The surface this nanobody covers is mostly helical, with some adjoining loop, and mixes aromatic and aliphatic side chains with polar and positively charged ones. It belongs to a GIY-YIG domain-containing protein from Candidatus Thermoplasmatota.

Target sequence: MVYNVYVIELDKEVLSSKKFREKNPHMDNRKACYYVGQTTHDPSTRFKQHKMGYKSNRFAKKYGLRLVPQIFTRFNPIAKRKQAEYIEWWIAEKLREKGHGVWSN

Starting nanobody: QVQLQESGGGLVQAGGSLRLSCAASGRTSRLYEMGWFRQAPGKEREFVATINRLSGNTYYTDSVKGRFTISRDNAKNTVYLQMNSLKPDDTAVYYCAARENIINRGTSPSDYDYWGQGTQVTVSS

Structure prediction before any mutation:
């Protein structure tokens, strides 16, 4: 079984959410917002699942615009679940360090 | 503020082997990919091989597949390039490269943030 990490660009309207802003108190408001996740599916399949509401994250469903493969493709595939969880977190942290708003579980 | 130091270059006969090493020092925790480029006289610096330090995934240019193996020792912040079945066409200065910026990146030399000084590999016929 293999795991994939993925990154979805979010519509900037996500900044209307208090919860999103609370997770991103130091973001540069001019920069893009992202959702970072991990899955056993292809990233394209997982993105469609979010948009259809199947086991979805509310930000990915409501504000998800497109996958950003240039960020995540180089990390896939991932052999172990705990490794995928770490890489998911690591990508989210690097994006936040660059000033982006990020949601991840 | 990352420094890369290559070693292991030299002169070898065709069909022979060399192992290159690249040790990273400084703020290395941000580096997610390290690898090797090479440049022959009068030519552009070209991609050879990379390894993702988080996933372990490797990528090779076609002309070295099956002959070169990139590997890592994350505890030492070091990557290795095992070069087997060397050909005169492999003669070049080999450069270690590393990157930390994950946005909008390919595998051209401009996509790498840090570079070593280079080590000469010469393959005689």
């Amino acid at each position: 079984m293999v795991y994939n990490v993925y990154v979805i660009e979010l519509d900037k309207e996500v900044l209307s959410s208090k919860k999103f802003r609370e997770k991103n108190p130091h973001m540069d408001n001019r920069k893009a917002c992202y959702y970072v996740g991990q899955t056993t599916h292809d990233p394209s399949t997982r993105f469609k699942q979010h948009k259809m509401g199947y086991k979805s994250n509310r930000f990915a469903k409501k504000y998800g615009l497109r996958l950003v493969p240039q960020i995540f493709t180089r990390f896939n595939p991932i052999a172990k679940r705990k490794q995928a969880e770490y890489i998911e977190w690591w990508i989210a942290e690097k994006l936040r360090e660059k000033g982006h708003g990020v949601w991840s579980n | 503020q990352v420094q890369l130091q290559e070693s292991g270059g030299g002169l070898v006969q065709a069909g022979g082997s060399l192992r290159l090493s690249c040790a990273a020092s400084g703020r290395t925790s941000r580096l997610y990919e390290m690898g090797w480029f090479r440049q022959a006289p009068g030519k552009e610096r070209e991609f050879v091989a990379t390894i993702n330090r988080l996933s372990g995934n490797t990528y090779y240019t076609d002309s070295v597949k099956g002959r070169f193996t990139i590997s890592r020792d994350n505890a030492k912040n070091t990557v290795y390039l095992q070069m087997n079945s060397l050909k005169p066409d492999d003669t070049a200065v080999y450069y270690c490269a590393a990157r930390e910026n994950i946005i909008n990146r390919g595998t051209s030399p401009s996509d790498y943030d840090y570079w070593g000084q280079g080590t000469q590999v010469t393959v005689s016929s």

All structures and all changes in binding described here are computed, and none has been checked by experiment. Residues are numbered sequentially along each chain, without an antibody numbering scheme. Mutations are always in the binder, and each design is built from, and compared with, the best design so far.

What happens when the starting nanobody takes Y to I at position 32 and E to D at position 33, both in CDR1? By the model, it becomes much less likely to bind, so both mutations are dropped. Binder Y32 originally rests against target F75 and W90, and E33 forms a salt bridge with target R74. The mutant has no reliable pose. The shorter aspartate may fail to reach R74, but the two effects cannot be separated.

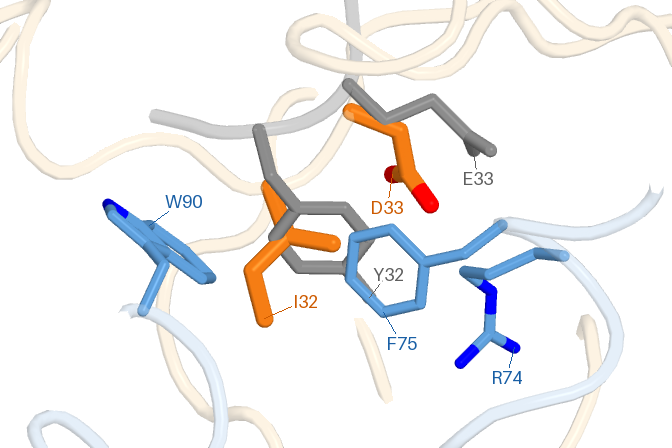
Y to I at position 32 and E to D at position 33 near target R74, F75 and W90, with old side chains gray, new ones orange and target residues blue. Each close-up shows one of several predicted models, with close polar atoms joined by dashes; the text counts only contacts that most of the models share.

How does Y to Q at position 59 in CDR2 fare with I to F at position 103 in CDR3? The model rates this design more likely to bind, and both mutations are kept. Binder Y59 only grazes the target, whereas Q59 hydrogen-bonds to target R74. The larger F103 keeps the contact with target I71 and adds L95 and H100, while binder R105 gains contact with target Q70. Either mutation could account for the gain.

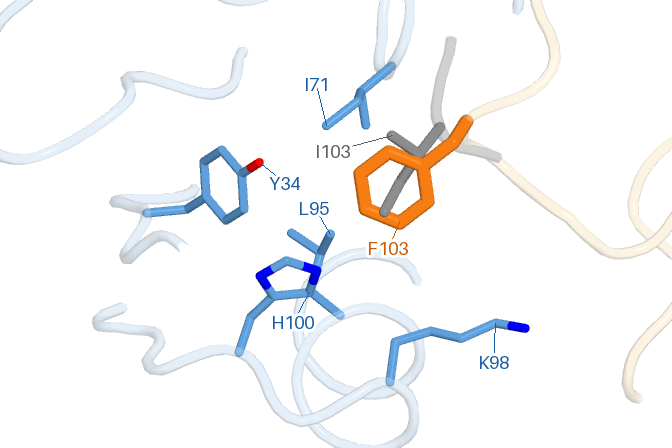
I to F at position 103, with target Y34, I71, L95, K98 and H100.

What comes of Y to I at position 32 with N to V at position 57 in CDR2? Binding is more likely in the model, and this becomes the best design so far. Binder I32 holds on to target F75 and W90 and adds R74. Position 57 trades hydrogen bonds to the backbone of target F75 and N76 for packing against N76 and P77, and binder I102 shifts from target W90 to I91. Isoleucine can evidently work at 32, which casts suspicion on D33 in the first design.

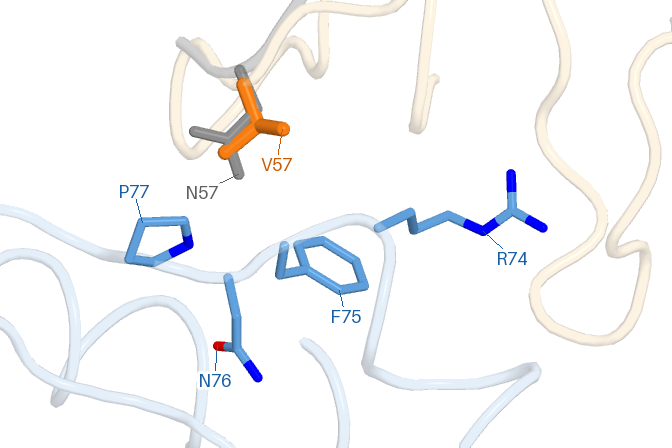
N to V at position 57, beside target R74, F75, N76 and P77.

What about F to W at position 103 and R to H at position 105, both in CDR3? The model finds the design about as likely to bind as before, and neither mutation is kept. Binder W103 touches target Y34, I71, L95 and H100, as phenylalanine does, but loses K98. H105 stays against target Q70 and adds a backbone hydrogen bond with R74. A larger ring seems to fit at 103, though opposing effects could be cancelling.

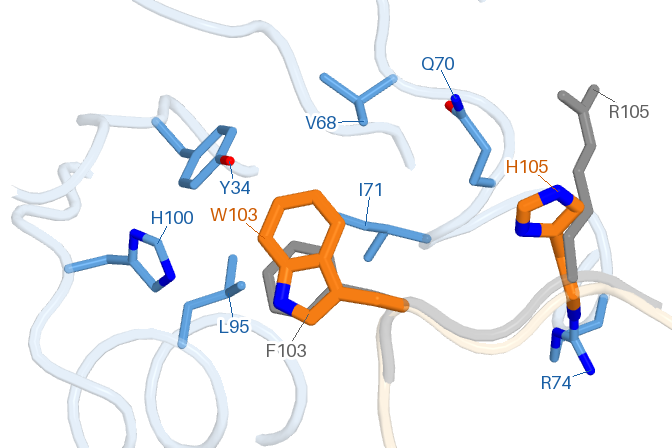
F to W at position 103 and R to H at position 105, with target residues including Q70, I71, R74, L95 and H100.

Where do V to R at position 57 and R to D at position 105 lead? This design is far less likely to bind, by the model, and is discarded. Binder V57 had packed against target N76 and P77, and R105 against Q70; now no pose can be trusted. A long, charged arginine may suit the site beside the proline poorly, but the charge reversal at 105 could also be responsible.

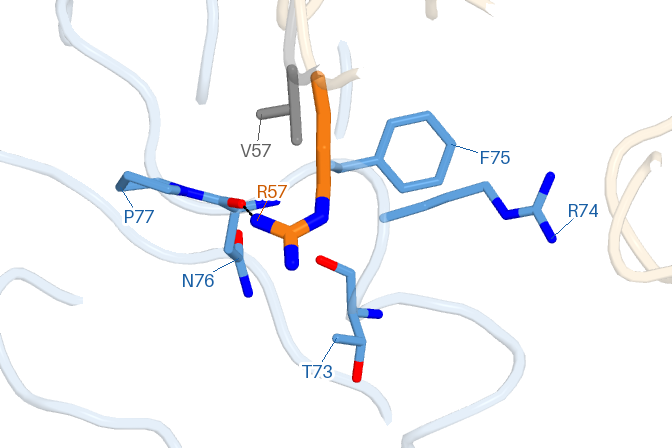
V to R at position 57, near target T73, R74, F75, N76 and P77.

How does the model judge L to R at position 54 in CDR2 with F to L at position 103? It makes binding much less likely, and neither mutation stays. Binder L54 had nestled among target F75, I87 and W90, while F103 lay against a patch including I71 and L95. No dependable complex emerges. Putting a charge in a hydrophobic cluster is probably costly, and losing the ring may add to that.

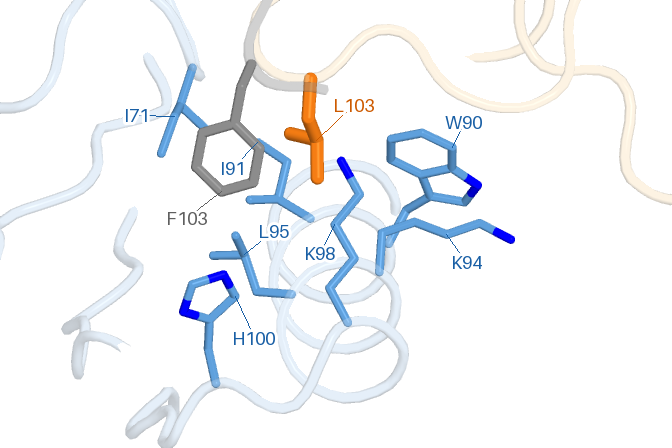
F to L at position 103, with target residues including I71, L95, K98 and H100.

What does R to Q at position 99 in CDR3 do alone? The nanobody is more likely to bind, according to the model, and the mutation carries forward. Binder R99 had pressed against target R74, placing two positive charges together. Neutral Q99 makes only light contact there, and binder L54 picks up target Y86. Relief of charge repulsion is the likely explanation.

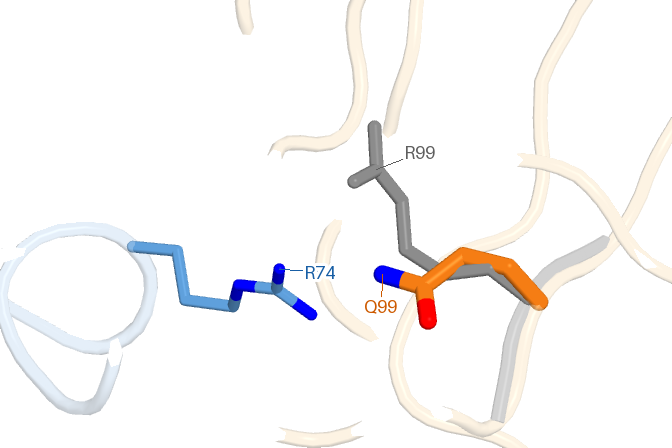
R to Q at position 99, beside target R74.

What follows from V to N at position 57 with T to D at position 107 in CDR3? The modelled likelihood of binding falls sharply, so the pair is dropped. Binder N57 regains its hydrogen bonds to the backbone of target F75 and N76, in place of valine's packing, and binder I32 loses target R74. Neither residue at 107 makes a lasting target contact. Since earlier designs also carry N57, these contacts do not fully explain so large a fall.

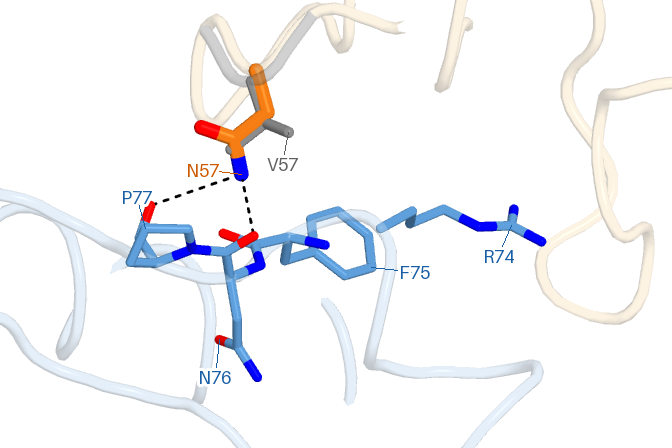
V to N at position 57, with target R74, F75, N76 and P77.

How about L to S at position 54 with F to R at position 103? By the model, this design is much less likely to bind, and it is set aside. Binder L54 had contacted target F75, Y86, I87 and W90, and F103 had met I71, L95, K98 and H100. The mutant cannot be placed with confidence. Serine probably leaves the hydrophobic cluster unfilled, and arginine may be repelled by K98; either could be enough.

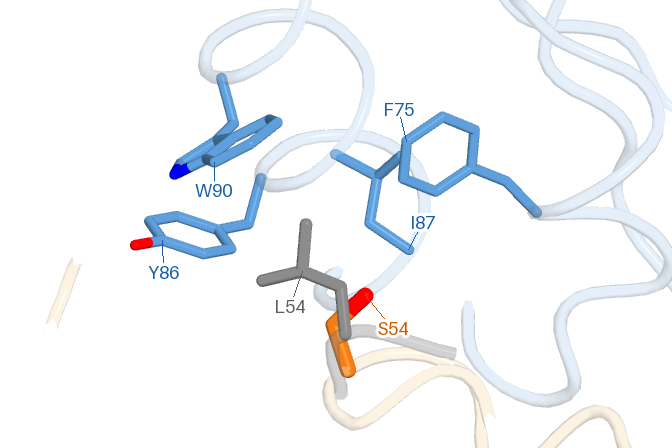
L to S at position 54, with the variant laid onto the earlier design's pose, near target F75, Y86, I87 and W90.

What is the effect of V to E at position 57 and R to E at position 105? Binding becomes far less likely in the model, and both are rejected. Binder V57 had rested on target N76 and P77, while R105 only brushed R74. With the glutamates there is no convincing pose. This is another setback with a charge at 57 and an acid at 105, so which matters more remains open.

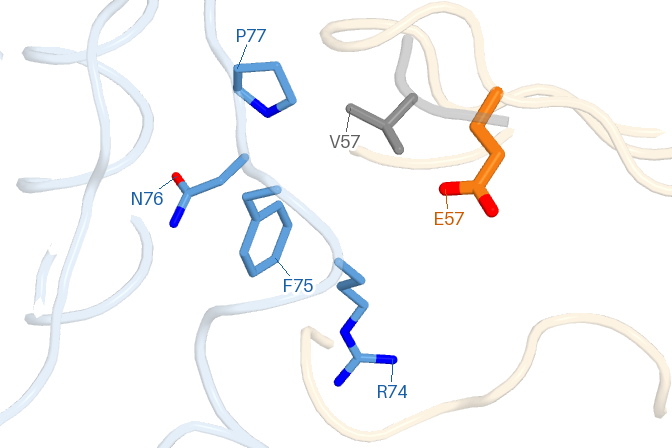
V to E at position 57, near target R74, F75, N76 and P77.

How do I to Q at position 32 and F to L at position 103 turn out? The model considers the result much less likely to bind, leaving the best design so far unchanged. Binder I32 had packed against target R74, F75 and W90, and F103 against the patch around I71 and L95. The new pose is too uncertain to read. Polar glutamine may suit the target's rings poorly, though the lost ring at 103 is also a suspect.

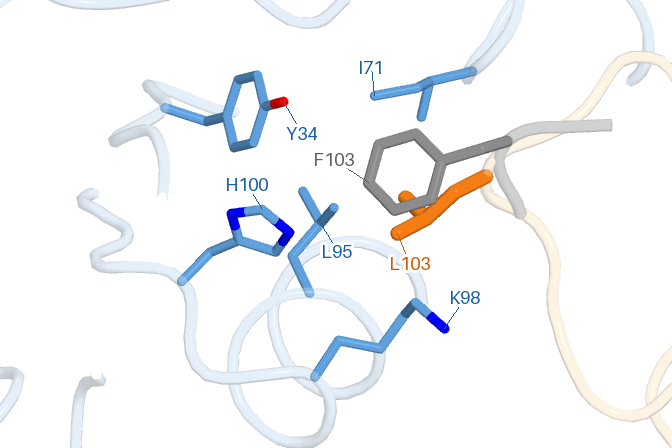
F to L at position 103, with target Y34, I71, L95, K98 and H100.

What happens with only I to V at position 102 in CDR3? The design is less likely to bind, by the model, so isoleucine stays. Binder I102 reaches target I71, I91, K94 and K98; valine keeps only K98 and adds a backbone hydrogen bond with R74. Elsewhere, binder F103 gains target Y34 and L54 loses Y86. Being one carbon smaller, valine probably fills the site less well.

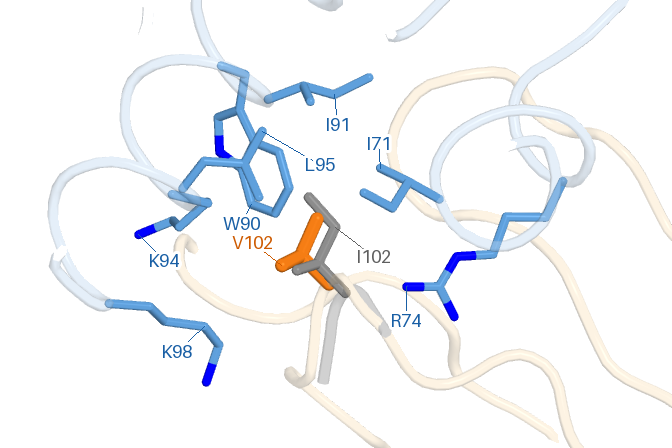
I to V at position 102, with target residues including I71, R74, I91, K94 and K98.

What comes of R to Q at position 30 in CDR1 with F to Y at position 103? The model makes this design more likely to bind, and both mutations are adopted. Binder R30 had sat near the like charge of target K94, whereas Q30 hydrogen-bonds to it. Y103 keeps target K98 and hydrogen-bonds to H100, giving up packing on I71 and L95. Binder I102 gains target F75 while losing I91 and K98. Reduced repulsion and the new hydrogen bonds may all contribute.

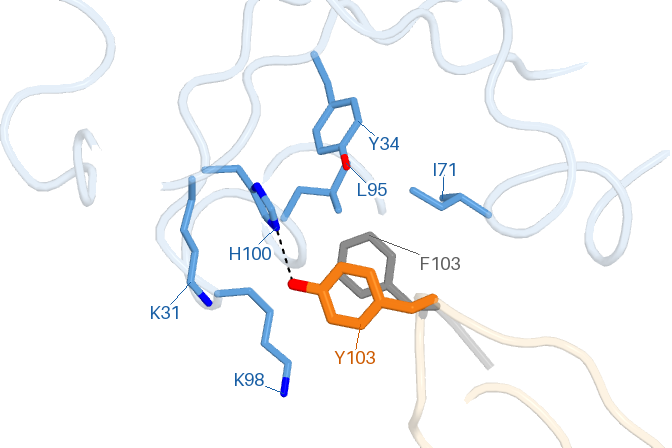
F to Y at position 103, with target residues including I71, L95, K98 and H100.

How does L to A at position 31 in CDR1 fare? Binding is less likely, the model says, and leucine is retained. Binder L31 only skims target W90, and alanine has no consistent target contact. Binder I102 also loses target F75, so leucine may help indirectly by supporting the neighboring loops.

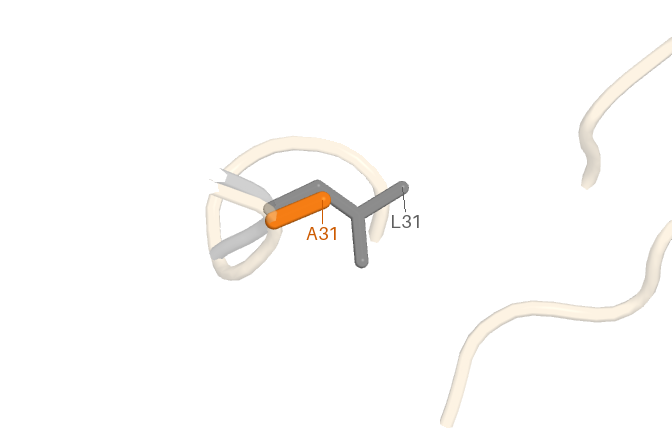
L to A at position 31, with no target residue close enough to be drawn.

What does I to Y at position 102 do? It leaves the nanobody far less likely to bind in the model and is not kept. Binder I102 fits among target I71, F75, K94 and L95, but tyrosine yields no reliable pose. Taken with the valine result, this suggests a closely fitted site where a large ring is too bulky.

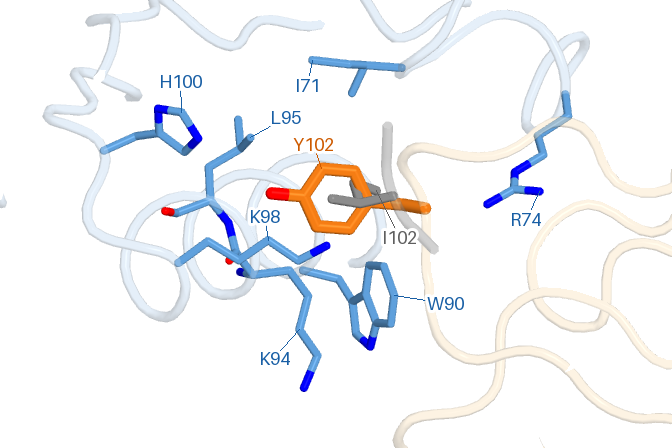
I to Y at position 102, with target residues including I71, R74, W90, K94 and L95.

Where do I to V at position 32 and N to F at position 52 in CDR2 lead? The model's verdict is much less likely to bind, and both are dropped. Binder I32 and N52 had each touched target F75, with N52 also hydrogen-bonding to the backbone of R74. No trustworthy pose remains. Phenylalanine cannot make that side-chain bond and may crowd the site, while valine offers less packing surface.

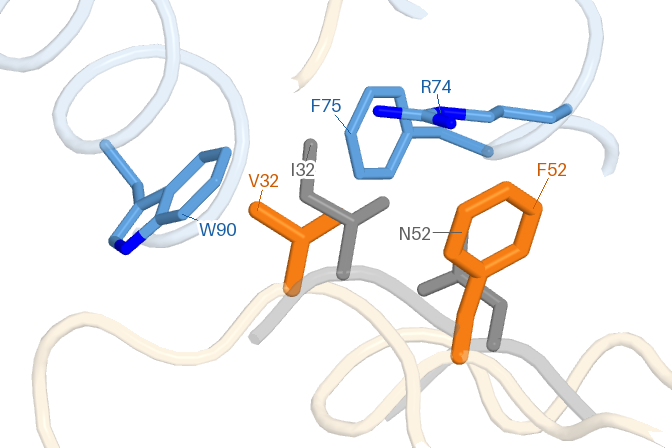
I to V at position 32 and N to F at position 52, near target R74, F75 and W90.

What about L to V at position 31 with N to D at position 101 in CDR3? The chance of binding drops steeply in the model, so neither is retained. Binder V31 loses leucine's faint touch on target W90, and I102 again loses target F75. D101 preserves the backbone hydrogen bond with target R74. These small contact changes do not account for the size of the drop.

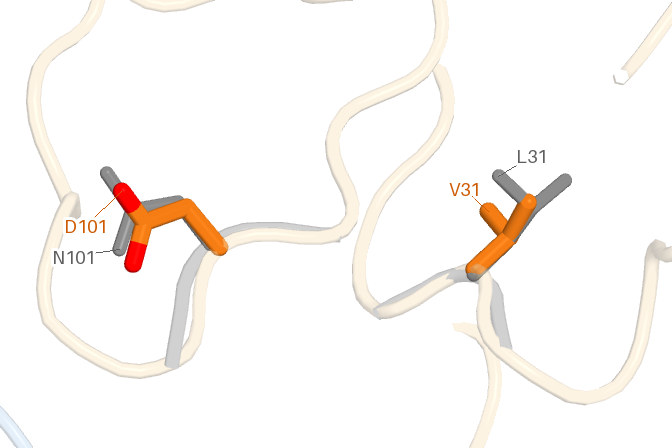
N to D at position 101 and L to V at position 31, with no target residue close enough to be drawn.

How does N to P at position 101 fare with Y to F at position 103? This design is much less likely to bind, by the model, and is discarded. Binder N101 had made a backbone hydrogen bond with target R74, and Y103 a hydrogen bond with H100; the mutant has no well-defined pose. Phenylalanine serves at 103 in earlier designs, so proline, which lacks a backbone NH and restricts the loop, is the likelier cause.

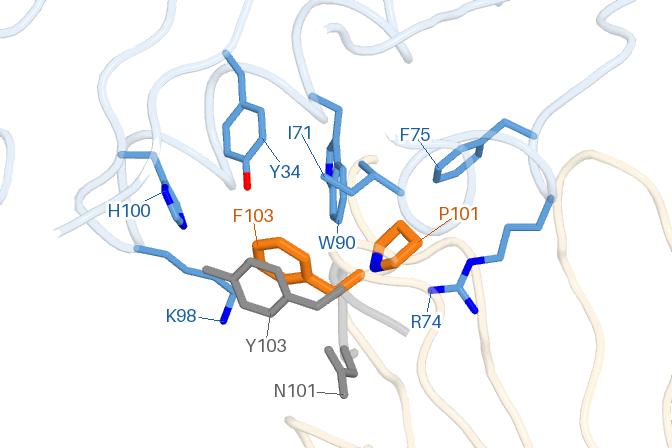
Y to F at position 103 and N to P at position 101, with target residues including I71, R74, F75, K98 and H100.

The best design overall carries Q30, I32, V57, Q59, Q99 and Y103 in place of the starting residues. By the model, it is far more likely to bind than the starting nanobody, and its interface is predicted with confidence.

Final nanobody: QVQLQESGGGLVQAGGSLRLSCAASGRTSQLIEMGWFRQAPGKEREFVATINRLSGVTQYTDSVKGRFTISRDNAKNTVYLQMNSLKPDDTAVYYCAAQENIYNRGTSPSDYDYWGQGTQVTVSS

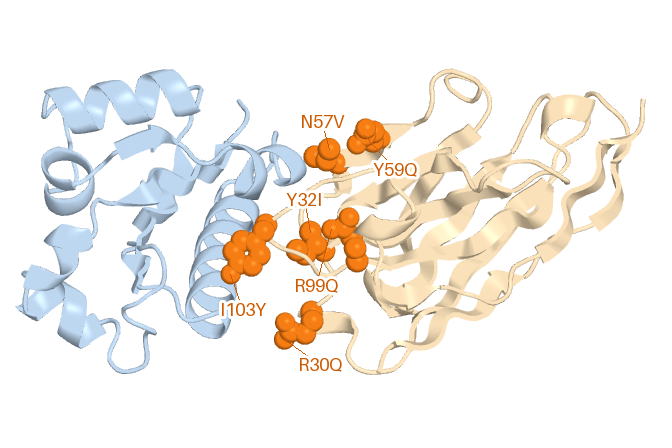
The whole final complex, with the target pale blue, the binder pale orange and side chains that differ from the start as orange spheres.

The predictions favor a binder that covers target F75, W90 and their neighbors with well-fitted hydrophobic side chains: isoleucine at binder position 32, leucine at 54 and isoleucine at 102, where both smaller and larger replacements fare worse. Valine at 57 suits target N76 and P77, and an aromatic ring suits 103, with tyrosine able to hydrogen-bond to target H100. Leucine at 31 is favored despite little direct contact.

Around this core, the predictions favor neutral polar partners: glutamine at binder positions 30 and 99 for target K94 and R74, and N52, S55 and N101 for hydrogen bonds with target R74 and F75. They argue against arginine facing the target's positive charges, although every design that introduces an acidic residue also fares poorly. Charges at 54 or 57, a bulky ring at 52 and proline at 101 look best avoided too, bearing in mind that these, like the acids, appear only alongside a second mutation.